Reading a Nanobody Interface on RelE/StbE

A tryptophan sits on a helix of the mRNA interferase RelE/StbE from Pseudomonadota, among leucines, a methionine, several arginines and a neighboring strand. This surface is the site for a nanobody binder. All structures here are modeled, so every effect on binding is a prediction, not a measurement.

The target sequence: MKTYELKFRKNALKEWNRLDATVRRQLSRKLMERLVEPRVESARLSDMPGCYKIKLVASGYRLIYQVIDGELVVLVIAIGKREADAAYRKAHIRLK

The starting nanobody: EVQLVESGGGLVQAGGSLRLSCVASGITISEYFMAWYRQPPGNERDWVATIAEGMAVYADSVKGRFTVSRDNAKNTLYLQMNSLEPEDTATYYCWDYWDNIWGQGTLVTVSS

Numbering runs sequentially along each chain, not by an antibody scheme. Every mutation is in the nanobody, and each mutant is compared with the working design, the best so far.

What does A52L do in CDR2? It is predicted to bind worse. Alanine touches the target's M32, and leucine also reaches W16 and S28. But the nanobody's F33 loses those same partners, suggesting that leucine crowds out its neighbor.

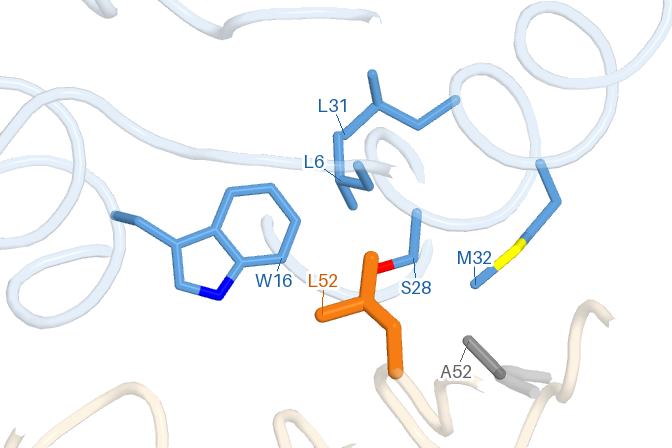
A52L beside target W16, S28 and M32, with the old side chain gray, the new one orange and target residues blue. The close-ups each come from a single predicted structure, whose polar contacts are dashed; only those that persist from model to model count as bonds in the text.

How does V57I fare in the same loop? It ranks far lower. Valine rests against target M32 and L35, whereas the isoleucine mutant has no reliably modeled position on the target. Space may be too tight for the extra carbon.

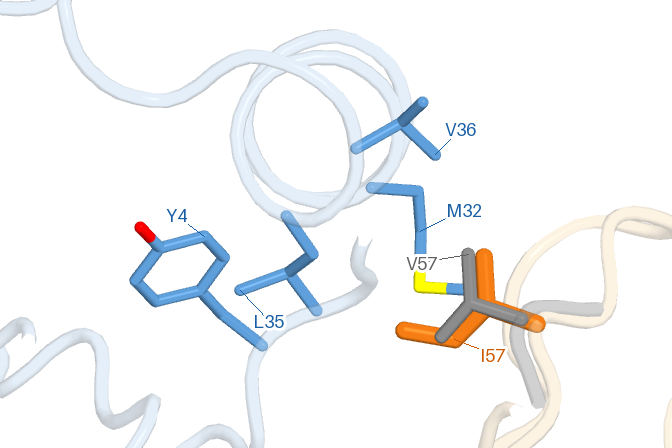
V57I with target Y4, M32, L35 and V36.

What follows from E53Q, also in CDR2? Predicted binding is reduced. Glutamine keeps glutamate's contacts with target R25, S28 and R29 but loses the salt bridge to R29. Since the shapes are similar, the charge probably matters.

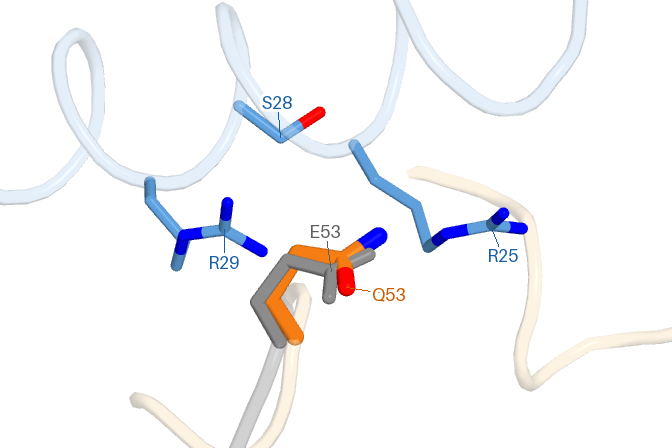
E53Q with target R25, S28 and R29.

And F33W, in CDR1? This mutant scores below the working design. Like phenylalanine, tryptophan touches target L6, W16, S28, L31 and M32, and it adds a hydrogen bond to S28. The contacts do not explain the loss, though bulk might.

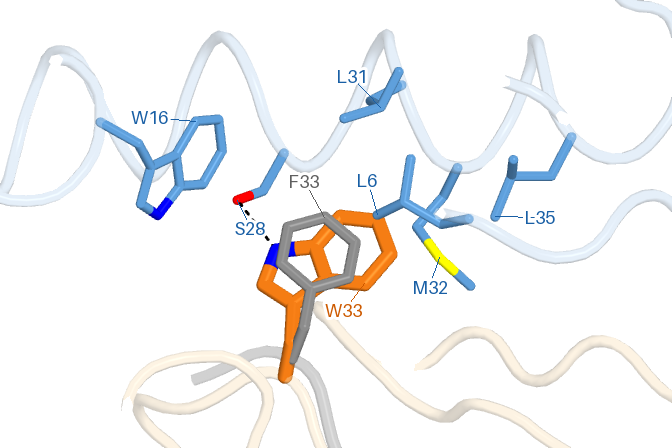
F33W among target L6, W16, S28, L31, M32 and L35.

What happens with A56K in CDR2? It is predicted to destabilize the complex greatly. Alanine only grazes target M32, and with lysine no dependable complex emerges. Length, or positive charge near an arginine-rich helix, could be responsible.

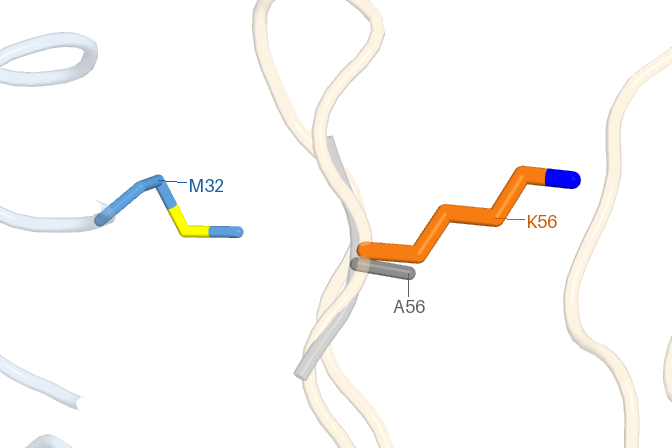
A56K beside target M32.

Where does Y97H, in CDR3, leave us? It ranks lower. Tyrosine lies against target L6 and hydrogen-bonds to its backbone, while histidine leaves the binding arrangement uncertain. A smaller, more polar ring may suit that leucine poorly.

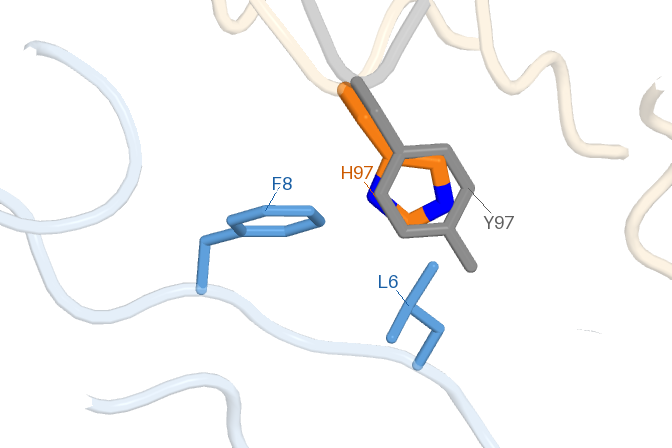
Y97H with target L6 and F8.

What about N100S, further along CDR3? It is predicted to bind better and becomes the working design. Asparagine has no consistent partner, serine merely brushes target L13, and the nanobody's K63 loses a hydrogen bond to the backbone of target M1. These contacts leave the gain unexplained.

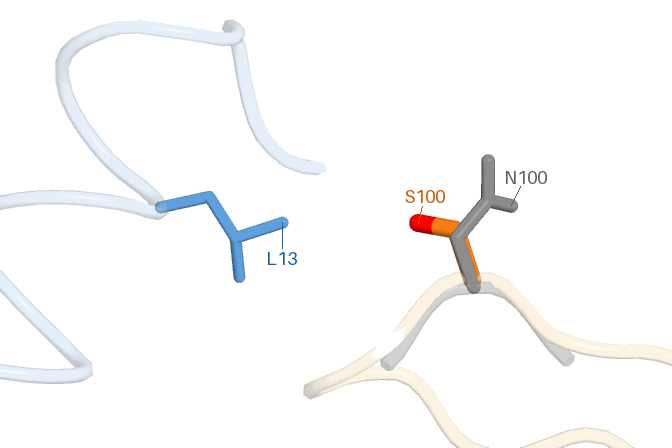
N100S near target L13.

How does W98D play out in that loop? Predicted binding is improved, and the mutation is carried forward with N100S. In the working design, tryptophan leans on target N17. Aspartate makes a hydrogen bond to W16, a backbone hydrogen bond to N17 and a salt bridge with R24, while the nanobody's E53 gains a salt bridge with R25. An acid plausibly suits this positively charged patch.

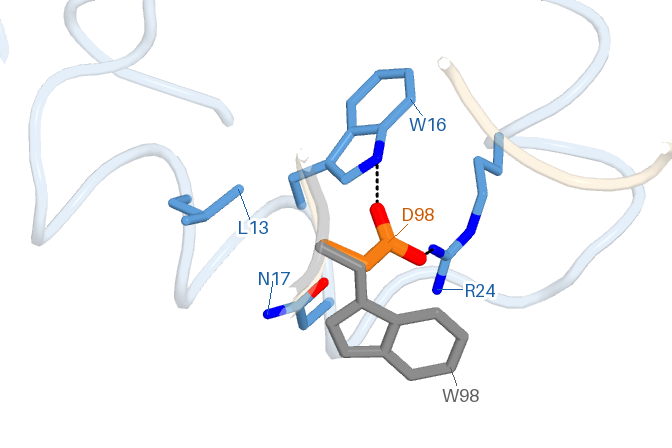
W98D with target L13, W16, N17 and R24.

What does V57L bring to CDR2? It scores below the working design. Leucine keeps valine's contacts with target M32 and L35 and adds T3 and V36, but the nanobody's Y58 loses its backbone hydrogen bond to T3. Taken with isoleucine, this suggests that anything larger than valine disturbs the fit.

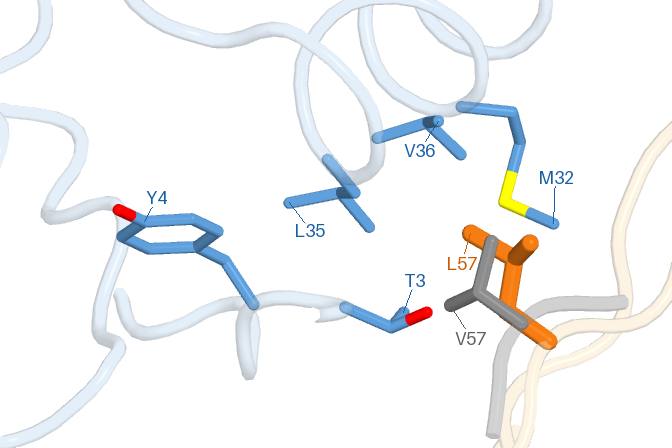
V57L with target T3, Y4, M32, L35 and V36.

How does the complex respond to F33N? The mutant is predicted to bind far worse. Phenylalanine covers a largely hydrophobic patch around target L6, W16, L31 and M32, and asparagine yields no trustworthy placement. Burying a polar amide there is probably costly.

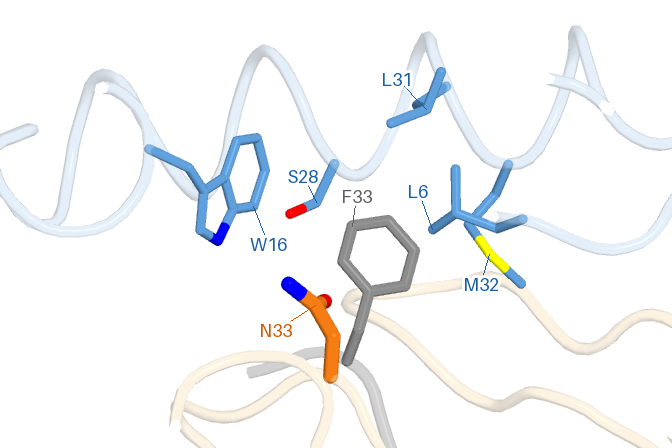
F33N, laid onto the earlier design's pose, among target L6, W16, S28, L31 and M32.

And F33I at the same position? It is predicted to stabilize the complex and joins the working design. Isoleucine keeps target L6, W16 and S28 but gives up L31 and M32. Nearby, the nanobody's S30 and E31 gain backbone hydrogen bonds to target R25 and R24 respectively, although its D98 loses the bond to W16. A compact hydrophobic side chain may let CDR1 settle closer, which would also fit the tryptophan and asparagine results.

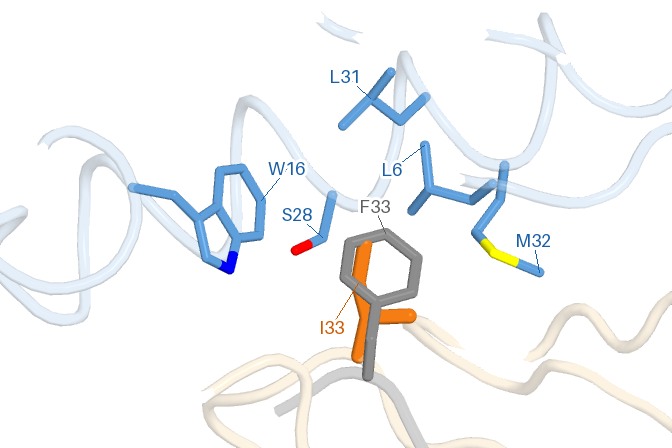
F33I among target L6, W16, S28, L31 and M32.

What comes of Y97V in CDR3? Predicted binding is reduced. Tyrosine by now touches target L6 and F8 and has a backbone hydrogen bond to N17. Valine retains only F8, and CDR1 loses some contacts with A21, R24 and R25. Valine seems too short to fill the space.

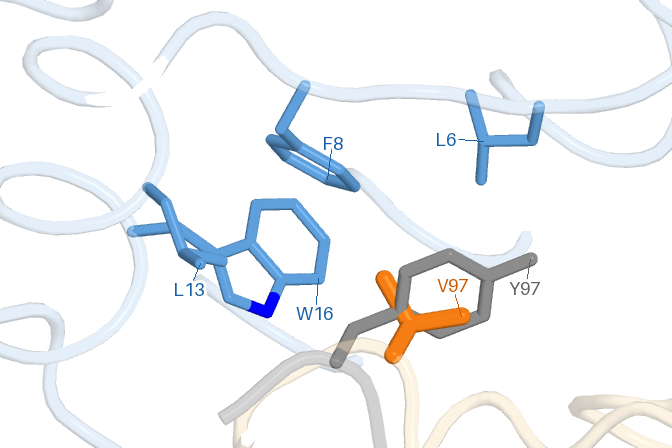
Y97V with target L6, F8, L13 and W16.

How about E53V in CDR2? It ranks far lower. Glutamate lies along target R25, S28 and R29, now with its salt bridge to R25, and the valine mutant cannot be placed with confidence. Glutamine lacks the charge, but valine also lacks reach and polarity, which may explain its larger penalty.

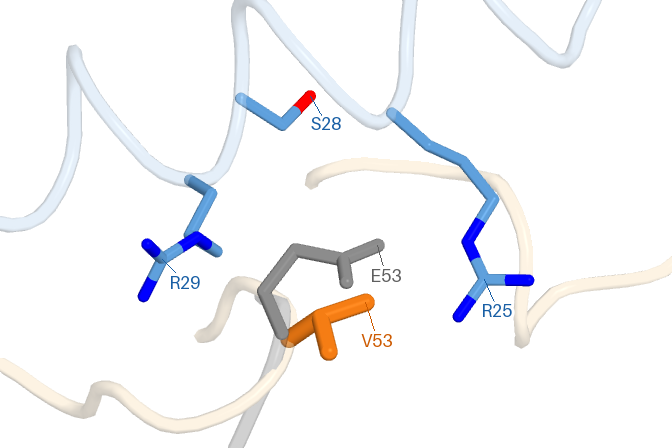
E53V, laid onto the earlier design's pose, with target R25, S28 and R29.

What is the effect of M55L, also in CDR2? Predicted binding is essentially unchanged, and methionine stays. Methionine touches target M32 and E33, leucine only M32, so the E33 contact appears dispensable.

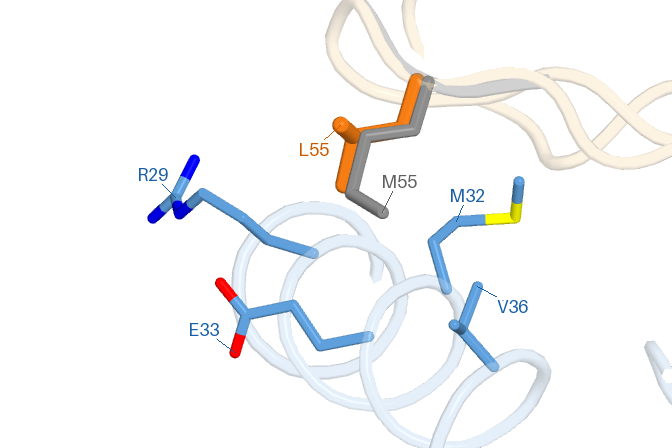
M55L with target R29, M32, E33 and V36.

And M55Q? It is predicted to bind worse. Glutamine keeps target M32, drops E33 and hydrogen-bonds to the backbone of R29, while CDR1 loses contacts with A21, R24 and R25. The new bond apparently cannot replace a hydrophobic partner for M32.

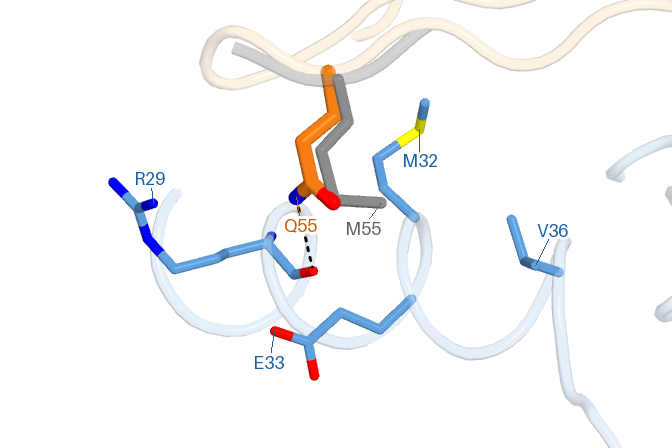
M55Q with target R29, M32, E33 and V36.

What does E31D do in CDR1? It ranks about level, so glutamate remains. Both acids touch target A21 and make a backbone hydrogen bond to R24. The salt bridge moves from R24 to R25, and the nanobody's S30 loses its bond to R25. Either arginine seems an adequate partner.

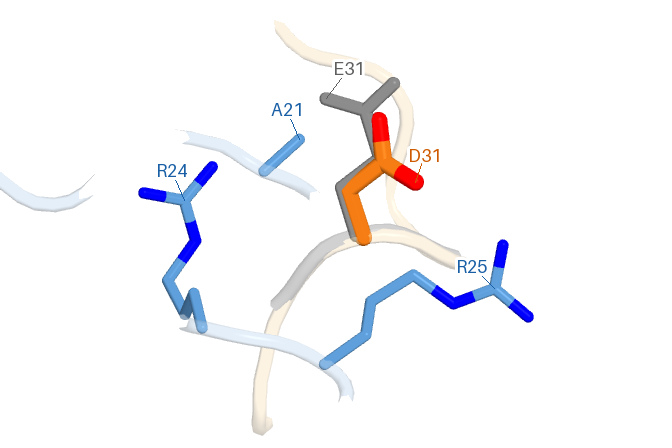
E31D with target A21, R24 and R25.

How does Y97F compare in CDR3? It scores about the same, and tyrosine is retained. Phenylalanine preserves the contacts with target L6 and F8, though the hydrogen bond to N17 disappears. Alongside histidine and valine, this suggests that a large hydrophobic ring matters more than the hydroxyl.

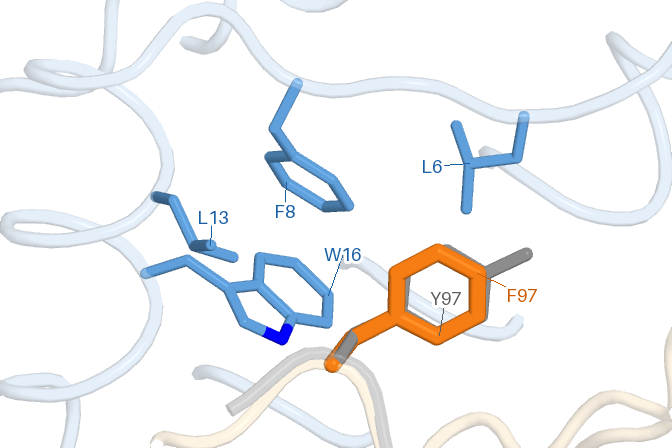
Y97F with target L6, F8, L13 and W16.

What results from M55A in CDR2? It ranks lower. Alanine still touches target M32 but not E33, and CDR1 loses contacts with A21 and R24. Given that leucine is tolerated and glutamine is not, the position seems to need both size and hydrophobicity.

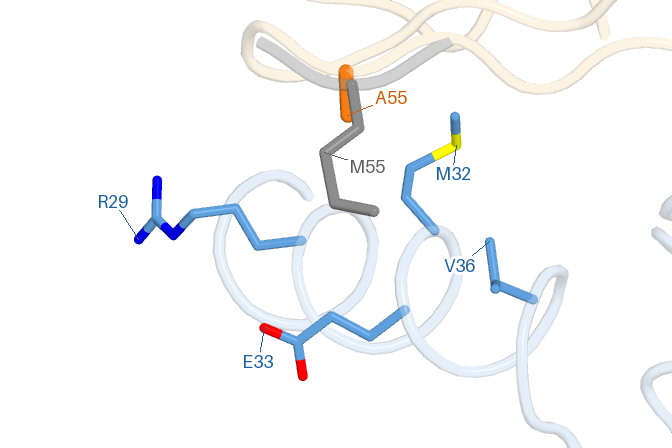
M55A with target R29, M32, E33 and V36.

And A56W, next door? It is predicted to bind far worse. Alanine's faint contact with target M32 gives way to a complex with no settled arrangement. Tryptophan is neutral yet fares as poorly as lysine, so size is the simpler explanation for both.

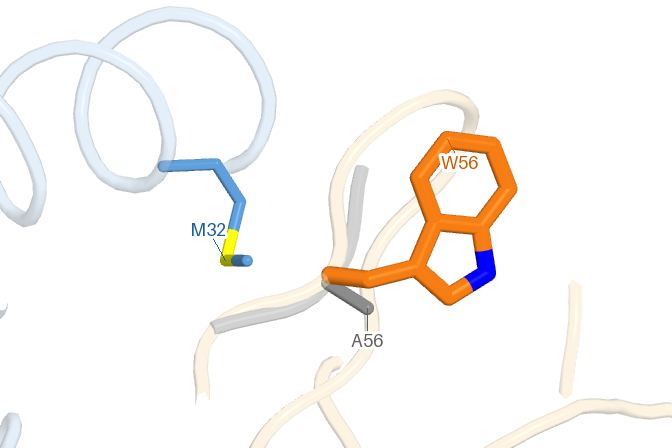
A56W, laid onto the earlier design's pose, beside target M32.

The best design overall is F33I+W98D+N100S. It ranks far above the start, and its interface is modeled with confidence.

Its sequence: EVQLVESGGGLVQAGGSLRLSCVASGITISEYIMAWYRQPPGNERDWVATIAEGMAVYADSVKGRFTVSRDNAKNTLYLQMNSLEPEDTATYYCWDYDDSIWGQGTLVTVSS

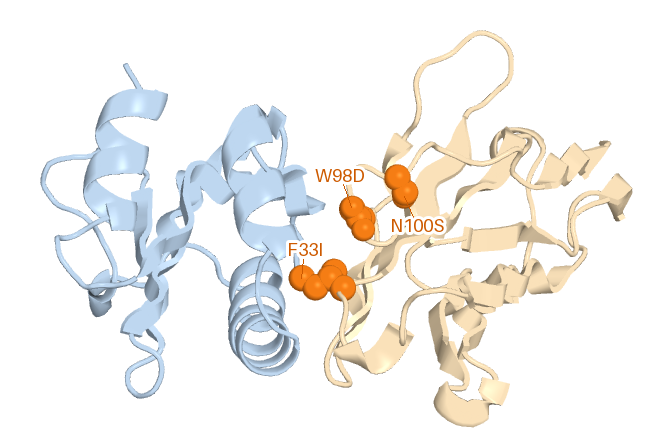
The whole final complex, with the target pale blue, the nanobody pale orange and side chains that differ from the start as orange spheres.

So what does this target want from a binder? The predictions favor closely fitted hydrophobic side chains at the center: isoleucine at nanobody position 33 against target L6 and W16, tyrosine or phenylalanine at 97 against L6 and F8, and methionine or leucine at 55 with valine at 57 around M32.

Toward the target's arginines they favor acids: glutamate at 53, either acid at 31, and aspartate at 98, although its salt bridge does not persist in the final model. Serine is preferred to asparagine at 100, for unclear reasons. The nanobody's Y37, W47, Y58 and K63 hold the target's N-terminal stretch, but no mutant tests them.

The predictions argue against enlarging positions 52, 56 or 57, removing the charge at 53, placing tryptophan or a polar amide at 33, and putting small or polar side chains at 55 or 97. Extra contacts alone do not make a better design here, because a side chain that reaches further can cost its neighbors theirs.